User: The target is a DUF3805 domain-containing protein from a Marinimicrobia bacterium, or possibly one domain of it. Its site mixes greasy and aromatic side chains with acids and exposed backbone. How can a 91-residue minibinder cover the former while satisfying the latter?

Target sequence: MENHLLNDYGWTLKIPWGYEVIVDSSEQQLFWIGREMPFRWLAVHWRDGAIVENYDSAKEFIMGFPLEYFKNIQYSAEYFKLFTTNKFNQRLAWKVNGLWESIDDTQGGPFLAYLFYDGITDKTYYIHAMVFHPGSNKVIHLQQLDLIARSFTVDN

Starting binder: MVKERLEELFEKVKKGIGKKEINEEEFEELKEAFKKQLEEEKENGEDKEKVEKDLKIVENAIRIRIYDEGDGDILVVFYSKNGDQLIVDLN

Here is the predicted structure of the unmutated complex.
């Protein structure tokens, strides 16, 4: 899996044992994995070039992502914190901490995301990570997903 | 002079609605201008070890991008061919 991502897409993650592939599509430019107990999703989406160099366009891109690619999920406008950080593998990234919710308003939970440009591949990457674990501690599961996201590397 | 040229190039990119990239000649001009600014900072008693590291990233840069954080703060990022980034706050 890690070699396939590197060979076919030019980027890779260190994916722990137990995650299953939900989507792997060059046509959608989307790689989406998950596991259960609790439900944990991580997705990587990529676009050619640098496309989000201001706050408003970054916010618009991020808020549109779950509707376009997950369809039944949206991010909460009330609980959505977008800011820049240089703490994502010494890369400048837009970081989001927030809440996701199902369109029918029956499910929800925390998510985190990174939106960044990579100069080697000349692509913009969006990494989305979310947890569904109602009534229970979600922090450690988000931290695990954040570690997976931070394992992002490109073919150099 | 370095700040004036940087501001001129930034306004050019900004007017291009964030999609227009600087051309190769402008890129090399910007690299050279920023190298001169870093050399001045080194001579003025700034952290010389950090400045030398930053100079190396600029010298090896293959791209430069300008980011608007939404509150008037502007970031400039140099992307080197080995994957290193130098993030510069112009405020």
């Amino acid at each position: 899996m890690e070699n396939h991502l590197l060979n076919d897409y030019g980027w890779t993650l260190k994916i722990p044992w137990g995650y299953e592939v939900i989507v792997d599509s060059s046509e959608q430019q989307l790689f989406w994995i998950g596991r259960e107990m609790p439900f944990r999703w991580l997705a990587v989406h990529w676009r050619d070039g640098a496309i989000v160099e201001n706050y408003d366009s970054a916010k618009e891109f991020i808020m549109g992502f779950p509707l376009e690619y997950f369809k039944n999920i949206q991010y909460s406008a009330e609980y959505f914190k977008l800011f820049t950080t240089n703490k994502f593998n010494q890369r400048l990234a837009w970081k989001v901490n927030g809440l996701w919710e199902s369109i029918d308003d029956t499910q929800g939970g925390p998510f985190l995301a990174y939106l960044f440009y990579d100069g080697i591949t000349d692509k913009t990457y969006y990494i989305h990570a979310m947890v569904f674990h109602p009534g229970s501690n979600k922090v450690i599961h988000l931290q695990q997903l954040d570690l997976i996201a931070r394992s992002f590397t490109v073919d150099n | 002079m370095v700040k004036e040229r940087l501001e001129e190039l930034f306004e050019k990119v900004k007017k291009g609605i964030g999609k227009k990239e600087i051309n190769e000649e402008e890129f090399e001009e910007l690299k050279e201008a920023f190298k001169k600014q870093l050399e001045e900072e080194k001579e003025n008693g700034e952290d010389k070890e950090k400045v030398e590291k930053d100079l190396k990233i600029v010298e090896n840069a293959i791209r430069i991008r300008i980011y608007d954080e939404g509150d008037g703060d502007i970031l400039v990022v140099f992307y080197s061919k080995n994957g290193d980034q130098l993030i510069v706050d112009l405020n």

Reply: The starting binder presents a three-stranded sheet. On its first strand, Arg63 and Arg65 form salt bridges with the target's Asp122 and Glu53, and Asp68 pairs its backbone with the target's Glu53 and Tyr55. The binder's Tyr67, Leu75, Val77 and Ile87 surround the target's Leu92, while its Tyr79 rests against the target's Tyr117.

All structures and binding effects here are predicted, not measured. Each round makes swaps in the template, the best binder so far, and is judged against it.

User: Is predicted binding diminished by aspartate 68 to asparagine with glycine 83 to alanine?

Reply: Yes, greatly, and no reliable pose emerges. Besides pairing backbones, Asp68 lies against the target's Asn54, while Gly83 only grazes the target's Ile120. Losing the charge could matter, as could adding a methyl where glycine allows unusual backbone angles.

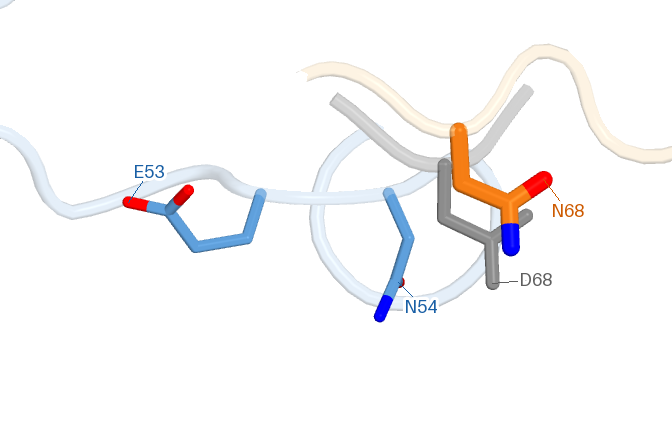
Aspartate 68 to asparagine beside the target's Glu53 and Asn54, with the old side chain gray, the new orange and target residues blue. Only one of the repeated predictions is pictured each time, with dashes for its possible hydrogen bonds; only those that persist from model to model count as bonds in the text.

User: Does a variant with arginine 65 to glutamate and aspartate 68 to glutamate outperform the template?

Reply: No, it is predicted to underperform badly, with no dependable placement. Arg65 lies across the target's Ala50 and Tyr117 and pairs with its Glu53. Glutamate would face that acid with a like charge, a plausible cost, though the longer side chain at 68 may contribute.

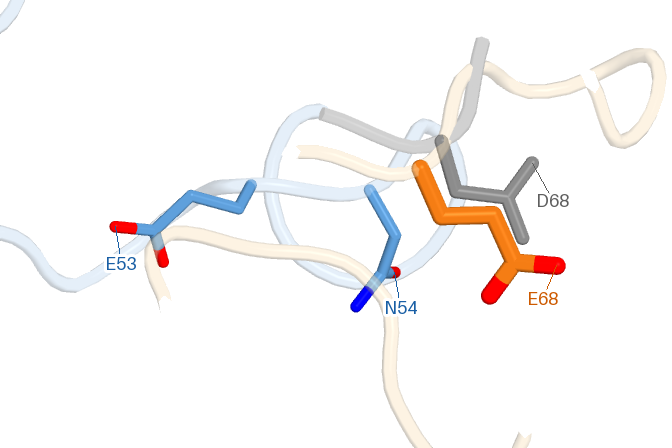
Aspartate 68 to glutamate, laid onto the template's pose, near the target's Glu53 and Asn54.

User: Do aspartate 68 to leucine and glutamate 69 to arginine make a weaker or stronger partner?

Reply: Much weaker, the prediction suggests, and its position is uncertain. Glu69 hydrogen-bonds to the target's Thr84, and arginine cannot accept that bond, while leucine puts hydrocarbon beside the target's polar Asn54. Either might be responsible.

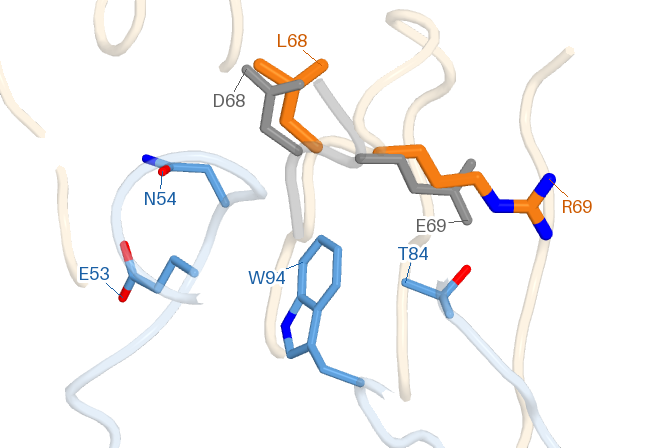
Aspartate 68 to leucine and glutamate 69 to arginine, with the target's Glu53, Asn54, Thr84 and Trp94.

User: Is arginine 65 to asparagine with tyrosine 67 to methionine harmful or helpful?

Reply: Very harmful in the model, which finds no convincing pose. Tyr67 spans the target's Glu53 and Leu92, and methionine lacks its broad ring. Short, polar asparagine probably also covers the target's Ala50 and Tyr117 less well than arginine's hydrocarbon stem does.

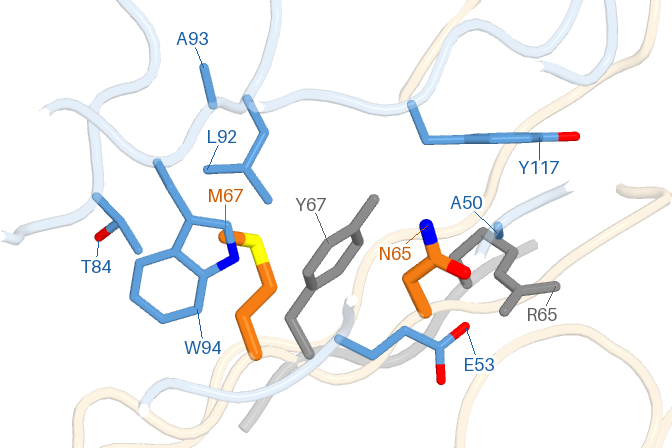
Arginine 65 to asparagine and tyrosine 67 to methionine, among target residues including Ala50, Glu53, Leu92 and Tyr117.

User: Do asparagine 44 to glutamate and leucine 75 to isoleucine improve complementarity?

Reply: Yes, predicted binding improves, and this becomes the template. Leu75 touches the target's Leu92; Ile75 keeps that contact and reaches its Thr84 too. Isoleucine branches near the backbone, which generally suits strands. Helical position 44 makes no lasting target contact either way, so Ile75 is the likelier cause, though it isn't tested alone.

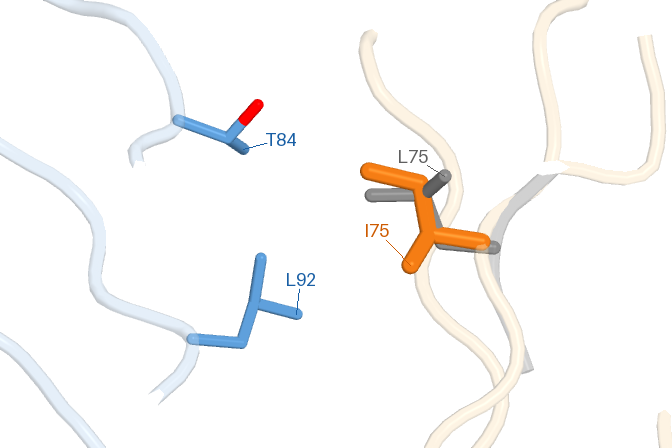
Leucine 75 to isoleucine beside the target's Thr84 and Leu92.

User: Is binding expected to diminish with lysine 20 to glutamate and arginine 65 to tryptophan?

Reply: Yes, sharply, leaving no trustworthy pose. Lys20 has no regular contact with the target. Arg65 in this template still covers the target's Ala50 and Tyr117, though without the salt bridge, and a rigid double ring may be too bulky there.

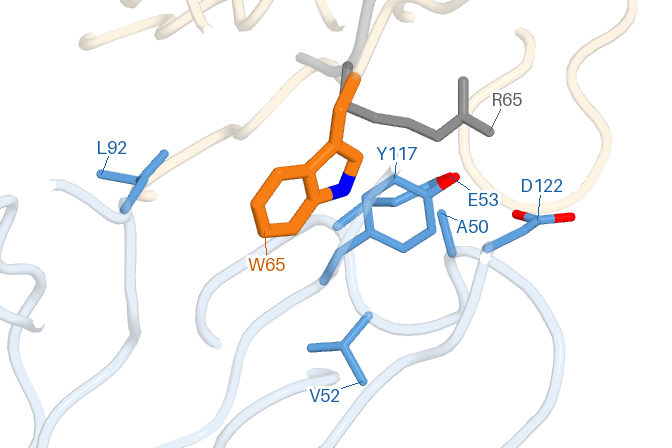
Arginine 65 to tryptophan, with target residues including Ala50, Glu53 and Tyr117.

User: Do isoleucine 17 to asparagine and isoleucine 87 to aspartate outperform the template?

Reply: No, predicted binding falls far short, and the pose is unresolved. Ile87 sits against the target's Asn86 and Leu92, so aspartate would bring a water-loving charge to a greasy contact. Ile17 lies off the interface, but replacing it could disturb the binder's fold.

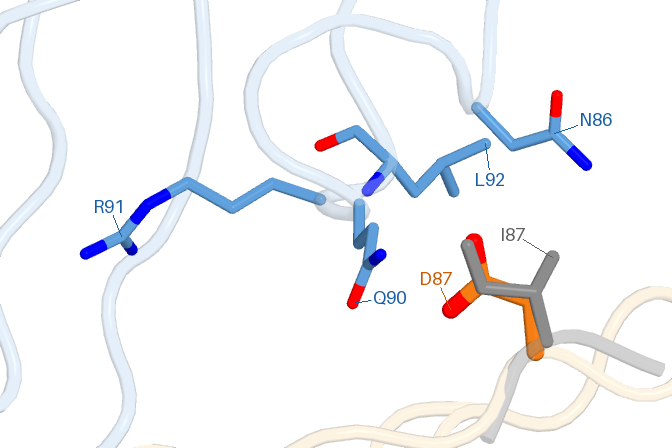
Isoleucine 87 to aspartate, laid onto the template's pose, near the target's Asn86, Arg91 and Leu92.

User: Is the binder a weaker or stronger partner with isoleucine 66 to leucine and aspartate 68 to lysine?

Reply: Far weaker, it appears from the model, with no settled placement. Ile66 only brushes the target's Glu53, but it lies close to the backbone pairing at 68. Leucine's lower strand preference or the charge reversal might unsettle that stretch.

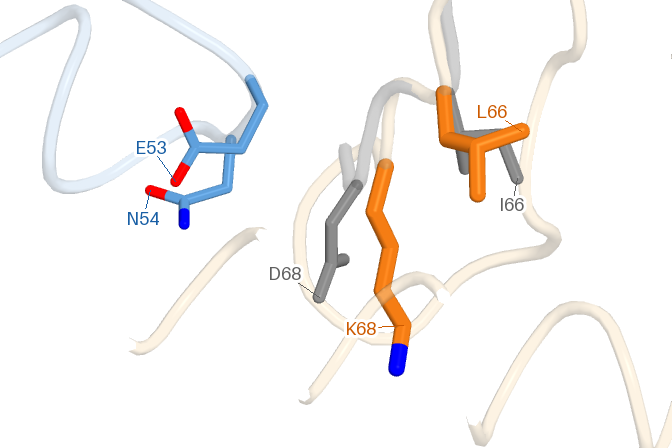
Isoleucine 66 to leucine and aspartate 68 to lysine by the target's Glu53 and Asn54.

User: Is isoleucine 17 to asparagine harmful or helpful when paired with isoleucine 62 to tyrosine?

Reply: The pair is predicted to be harmful, and its pose is doubtful. Ile62 hardly meets the target's Gly119, so the contacts explain little. Both losing variants with Asn17 carry another swap, leaving its share unknown.

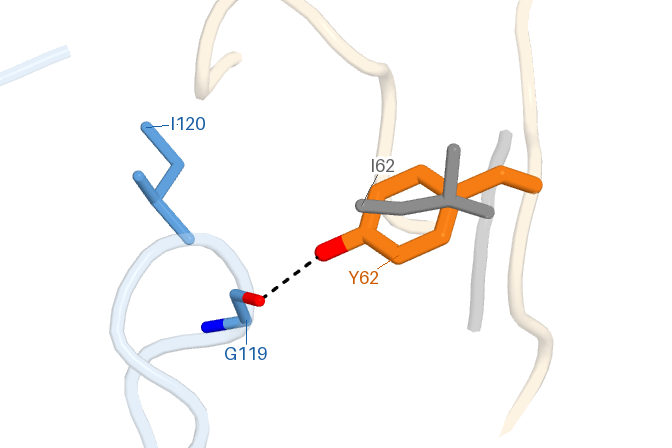
Isoleucine 62 to tyrosine near the target's Gly119 and Ile120.

User: Do arginine 63 to histidine and tyrosine 67 to isoleucine improve complementarity?

Reply: No, modelled binding worsens greatly, without a credible pose. Arg63 hydrogen-bonds to the target's Tyr117 and Gly119 backbone and lies against its Asp122. Histidine is shorter and mostly neutral, so it probably cannot do the same. The ring at 67, covering the target's Glu53 and Leu92, also goes.

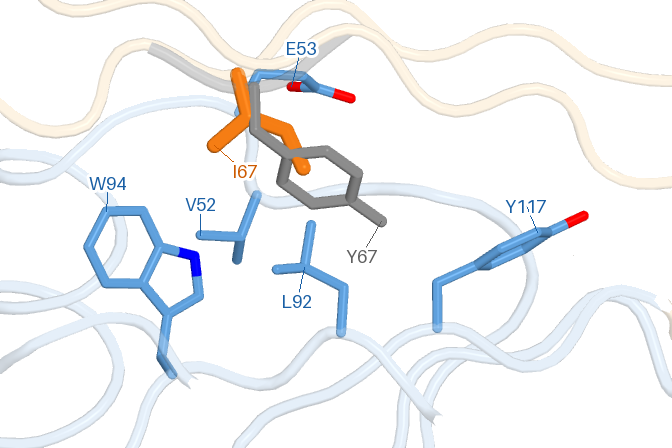
Tyrosine 67 to isoleucine among target residues including Glu53, Leu92 and Trp94.

User: Is predicted binding diminished by arginine 65 to leucine with glutamate 69 to lysine?

Reply: No, it is enhanced, and both swaps enter the template. Leu65 keeps arginine's contacts with the target's Ala50 and Tyr117. Lys69 gives up the hydrogen bond to the target's Thr84, only skimming it, Tyr55 and Trp94, and the binder's Arg63 loses its bond to the target's Gly119.

Credit can't be assigned, but position 65 seems to need moderately sized hydrocarbon more than charge. That would fit the losses with glutamate, asparagine and tryptophan.

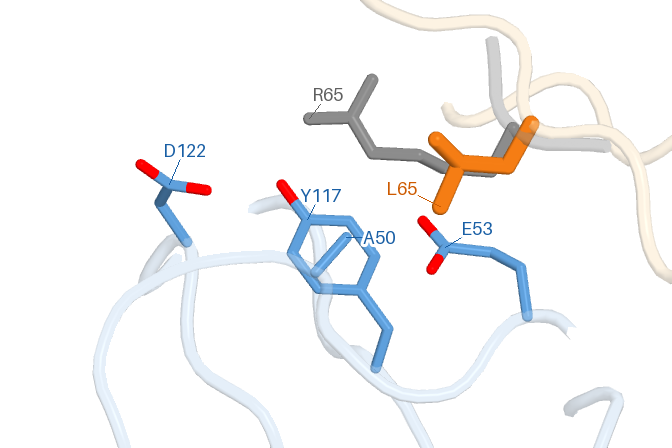
Arginine 65 to leucine, with the target's Ala50, Glu53, Tyr117 and Asp122.

User: Does a variant with aspartate 68 to glutamine and glutamine 85 to aspartate outperform the template?

Reply: Yes, it is predicted to, and it becomes the template. Gln68 keeps the backbone pairing but drops the contact with the target's Asn54. Gln85 touches the target's Arg91 and bonds to its Leu92 backbone, whereas Asp85 just grazes its Gln90 and Arg91. The binder's Tyr79 picks up contact with the target's Gly119.

Moving an acid away from the target's Glu53 and toward its Arg91 might help, although no new salt bridge appears. Aspartate is evidently dispensable at 68, so the earlier losses may reflect the particular replacements or their companion swaps.

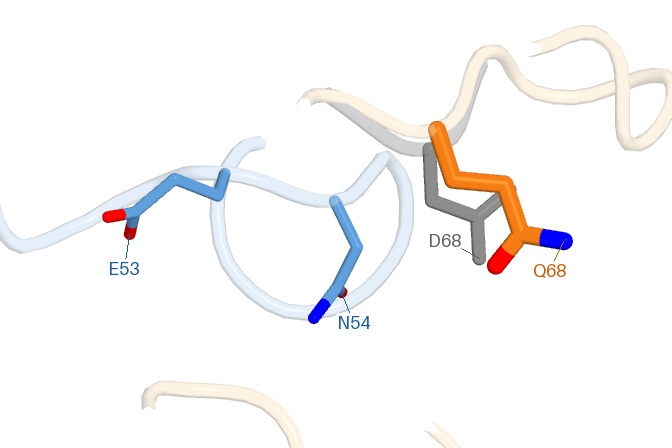
Aspartate 68 to glutamine beside the target's Glu53 and Asn54.

User: Do lysine 69 to glutamine and isoleucine 75 to phenylalanine give a weaker or stronger partner?

Reply: A much weaker one by prediction, with no clear pose. In the template both positions touch the target's Thr84, and Ile75 also meets its Leu92. Leucine and isoleucine both fit at 75, so a phenyl ring may crowd the space, though Gln69 cannot be excluded.

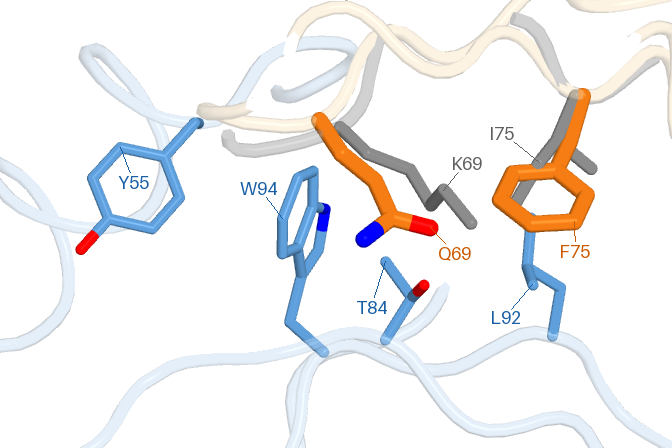
Lysine 69 to glutamine and isoleucine 75 to phenylalanine, with the target's Tyr55, Thr84, Leu92 and Trp94.

User: Are glycine 16 to valine and alanine 61 to valine harmful or helpful?

Reply: Helpful in the prediction, so both are carried forward. Neither position, one in a helix and one in a loop, touches the target consistently before or after. Contacts don't explain the gain; the valines may firm up the binder itself.

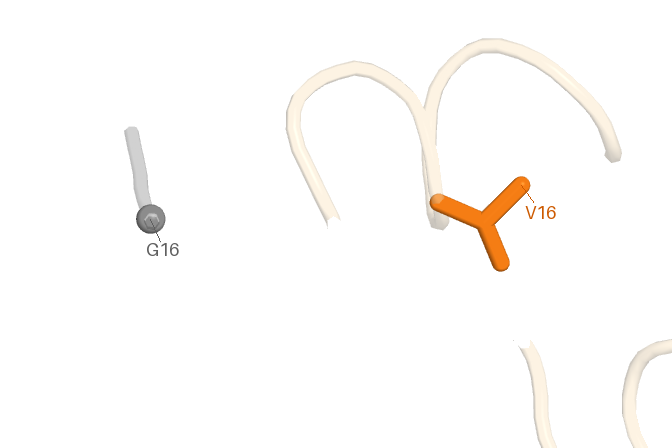
Glycine 16 to valine, with the old binder laid onto the new pose and no target residue close enough to draw.

User: Do arginine 63 to histidine and glycine 70 to leucine improve complementarity?

Reply: No, computed binding is far worse, and the placement is unreliable. Arg63 now rests on the target's Tyr117 and forms a salt bridge with its Asp122, while Gly70 lightly touches its Tyr55. Two heavy losses with His63 suggest that arginine's reach and charge matter, although each involves a second swap.

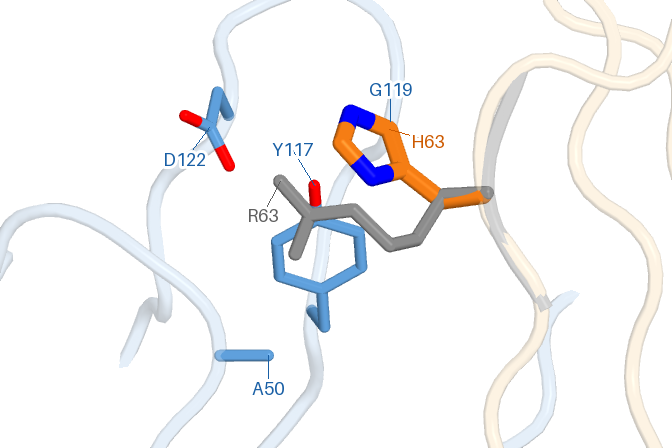
Arginine 63 to histidine, laid onto the template's pose, with the target's Ala50, Tyr117, Gly119 and Asp122.

User: Is modelled binding diminished by glutamine 68 to leucine with asparagine 82 to valine?

Reply: Yes, greatly, and the pose shifts. Leu68 retains the backbone bonds and adds contact with the target's Asn54, while Val82 loses asparagine's faint touch on the target's Ile120. Keeping the pairing therefore seems insufficient. Leucine may suit this polar spot poorly, or valine may strain the binder's loop.

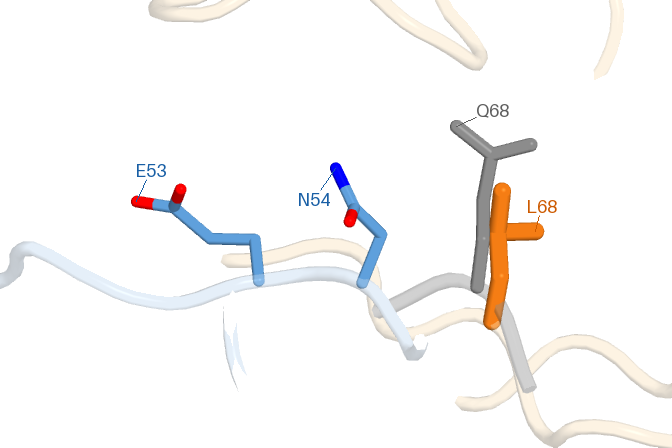
Glutamine 68 to leucine next to the target's Glu53 and Asn54.

User: Do isoleucine 22 to leucine and glycine 70 to glutamate outperform the template?

Reply: No, they are predicted to perform about alike, so the template stays. Glu70 settles against the target's Tyr55, which glycine scarcely reaches, and position 22 remains off the interface. The extra contact brings no evident gain, but position 70 can evidently hold a side chain.

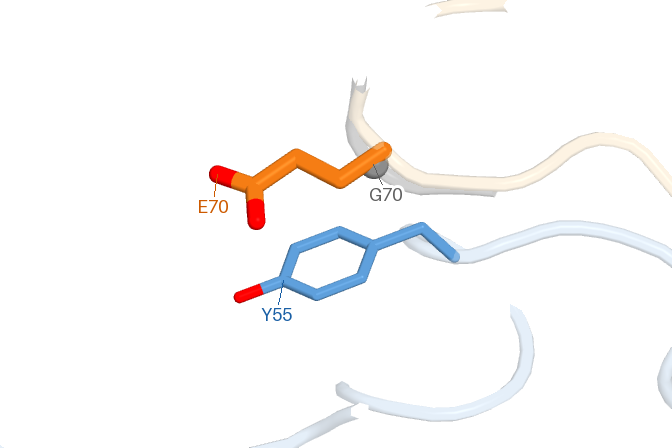
Glycine 70 to glutamate beside the target's Tyr55.

User: Do leucine 65 to tyrosine and isoleucine 66 to valine make a weaker or stronger partner?

Reply: Far weaker, the model indicates, with no secure pose. Leu65 nestles among the target's Ala50, Glu53 and Tyr117, whereas Ile66 only brushes that Glu53. Tyrosine, like tryptophan, may be too broad for position 65, though trimming 66 could also hurt.

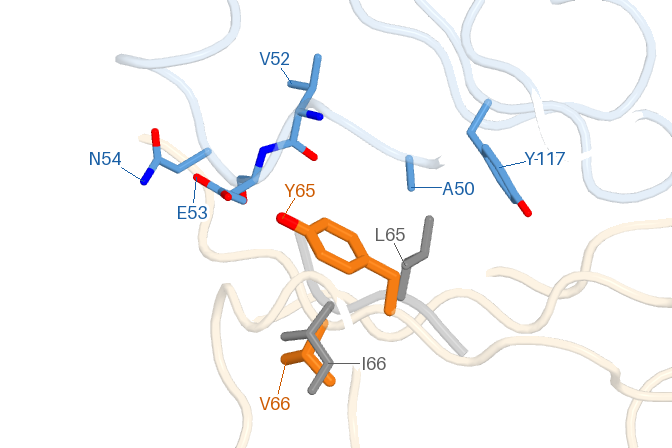
Leucine 65 to tyrosine and isoleucine 66 to valine, with target residues including Ala50, Glu53 and Tyr117.

User: Which design is best overall?

Reply: The template carrying Val16, Glu44, Val61, Leu65, Gln68, Lys69, Ile75 and Asp85. It is predicted to bind far better than the starting design, with a confidently modelled interface.

Its sequence: MVKERLEELFEKVKKVIGKKEINEEEFEELKEAFKKQLEEEKEEGEDKEKVEKDLKIVENVIRILIYQKGDGDIIVVFYSKNGDDLIVDLN

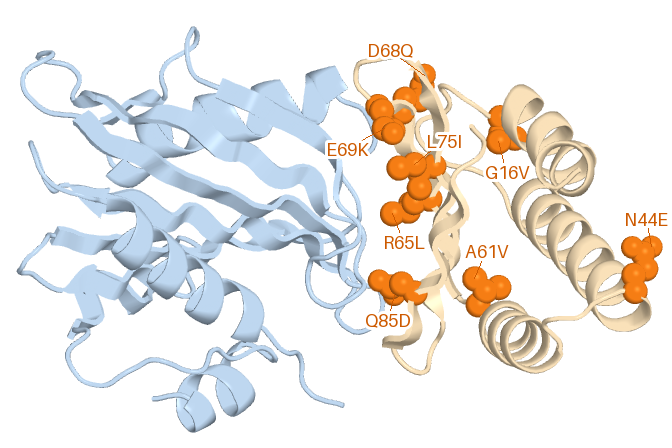
The final complex, with the target pale blue, the binder pale orange and side chains that differ from the start as orange spheres.

User: What does this target want from a binder?

Reply: The predictions favor a strand that pairs backbones with the target's Glu53 and Tyr55, here through the binder's polar, uncharged Gln68. They favor a long, positive side chain at binder position 63 to reach the target's Tyr117 and Asp122, and a medium aliphatic one at 65 against the target's Ala50, Glu53 and Tyr117.

The target's Leu92 is best surrounded by hydrocarbon, supplied by the binder's Ile75, Val77 and Ile87 and the ring of Tyr67, which also meets the target's Glu53 and Trp94. The binder's Tyr79 covers the target's Tyr117 and Gly119, though neither it nor Val77 is varied.

Since every swap comes paired, the warnings are inferences. In the binder, the predictions argue against histidine at 63, aromatic or short polar residues and acids at 65, losing the ring at 67, leucine at 68, phenylalanine at 75 and an acid at 87.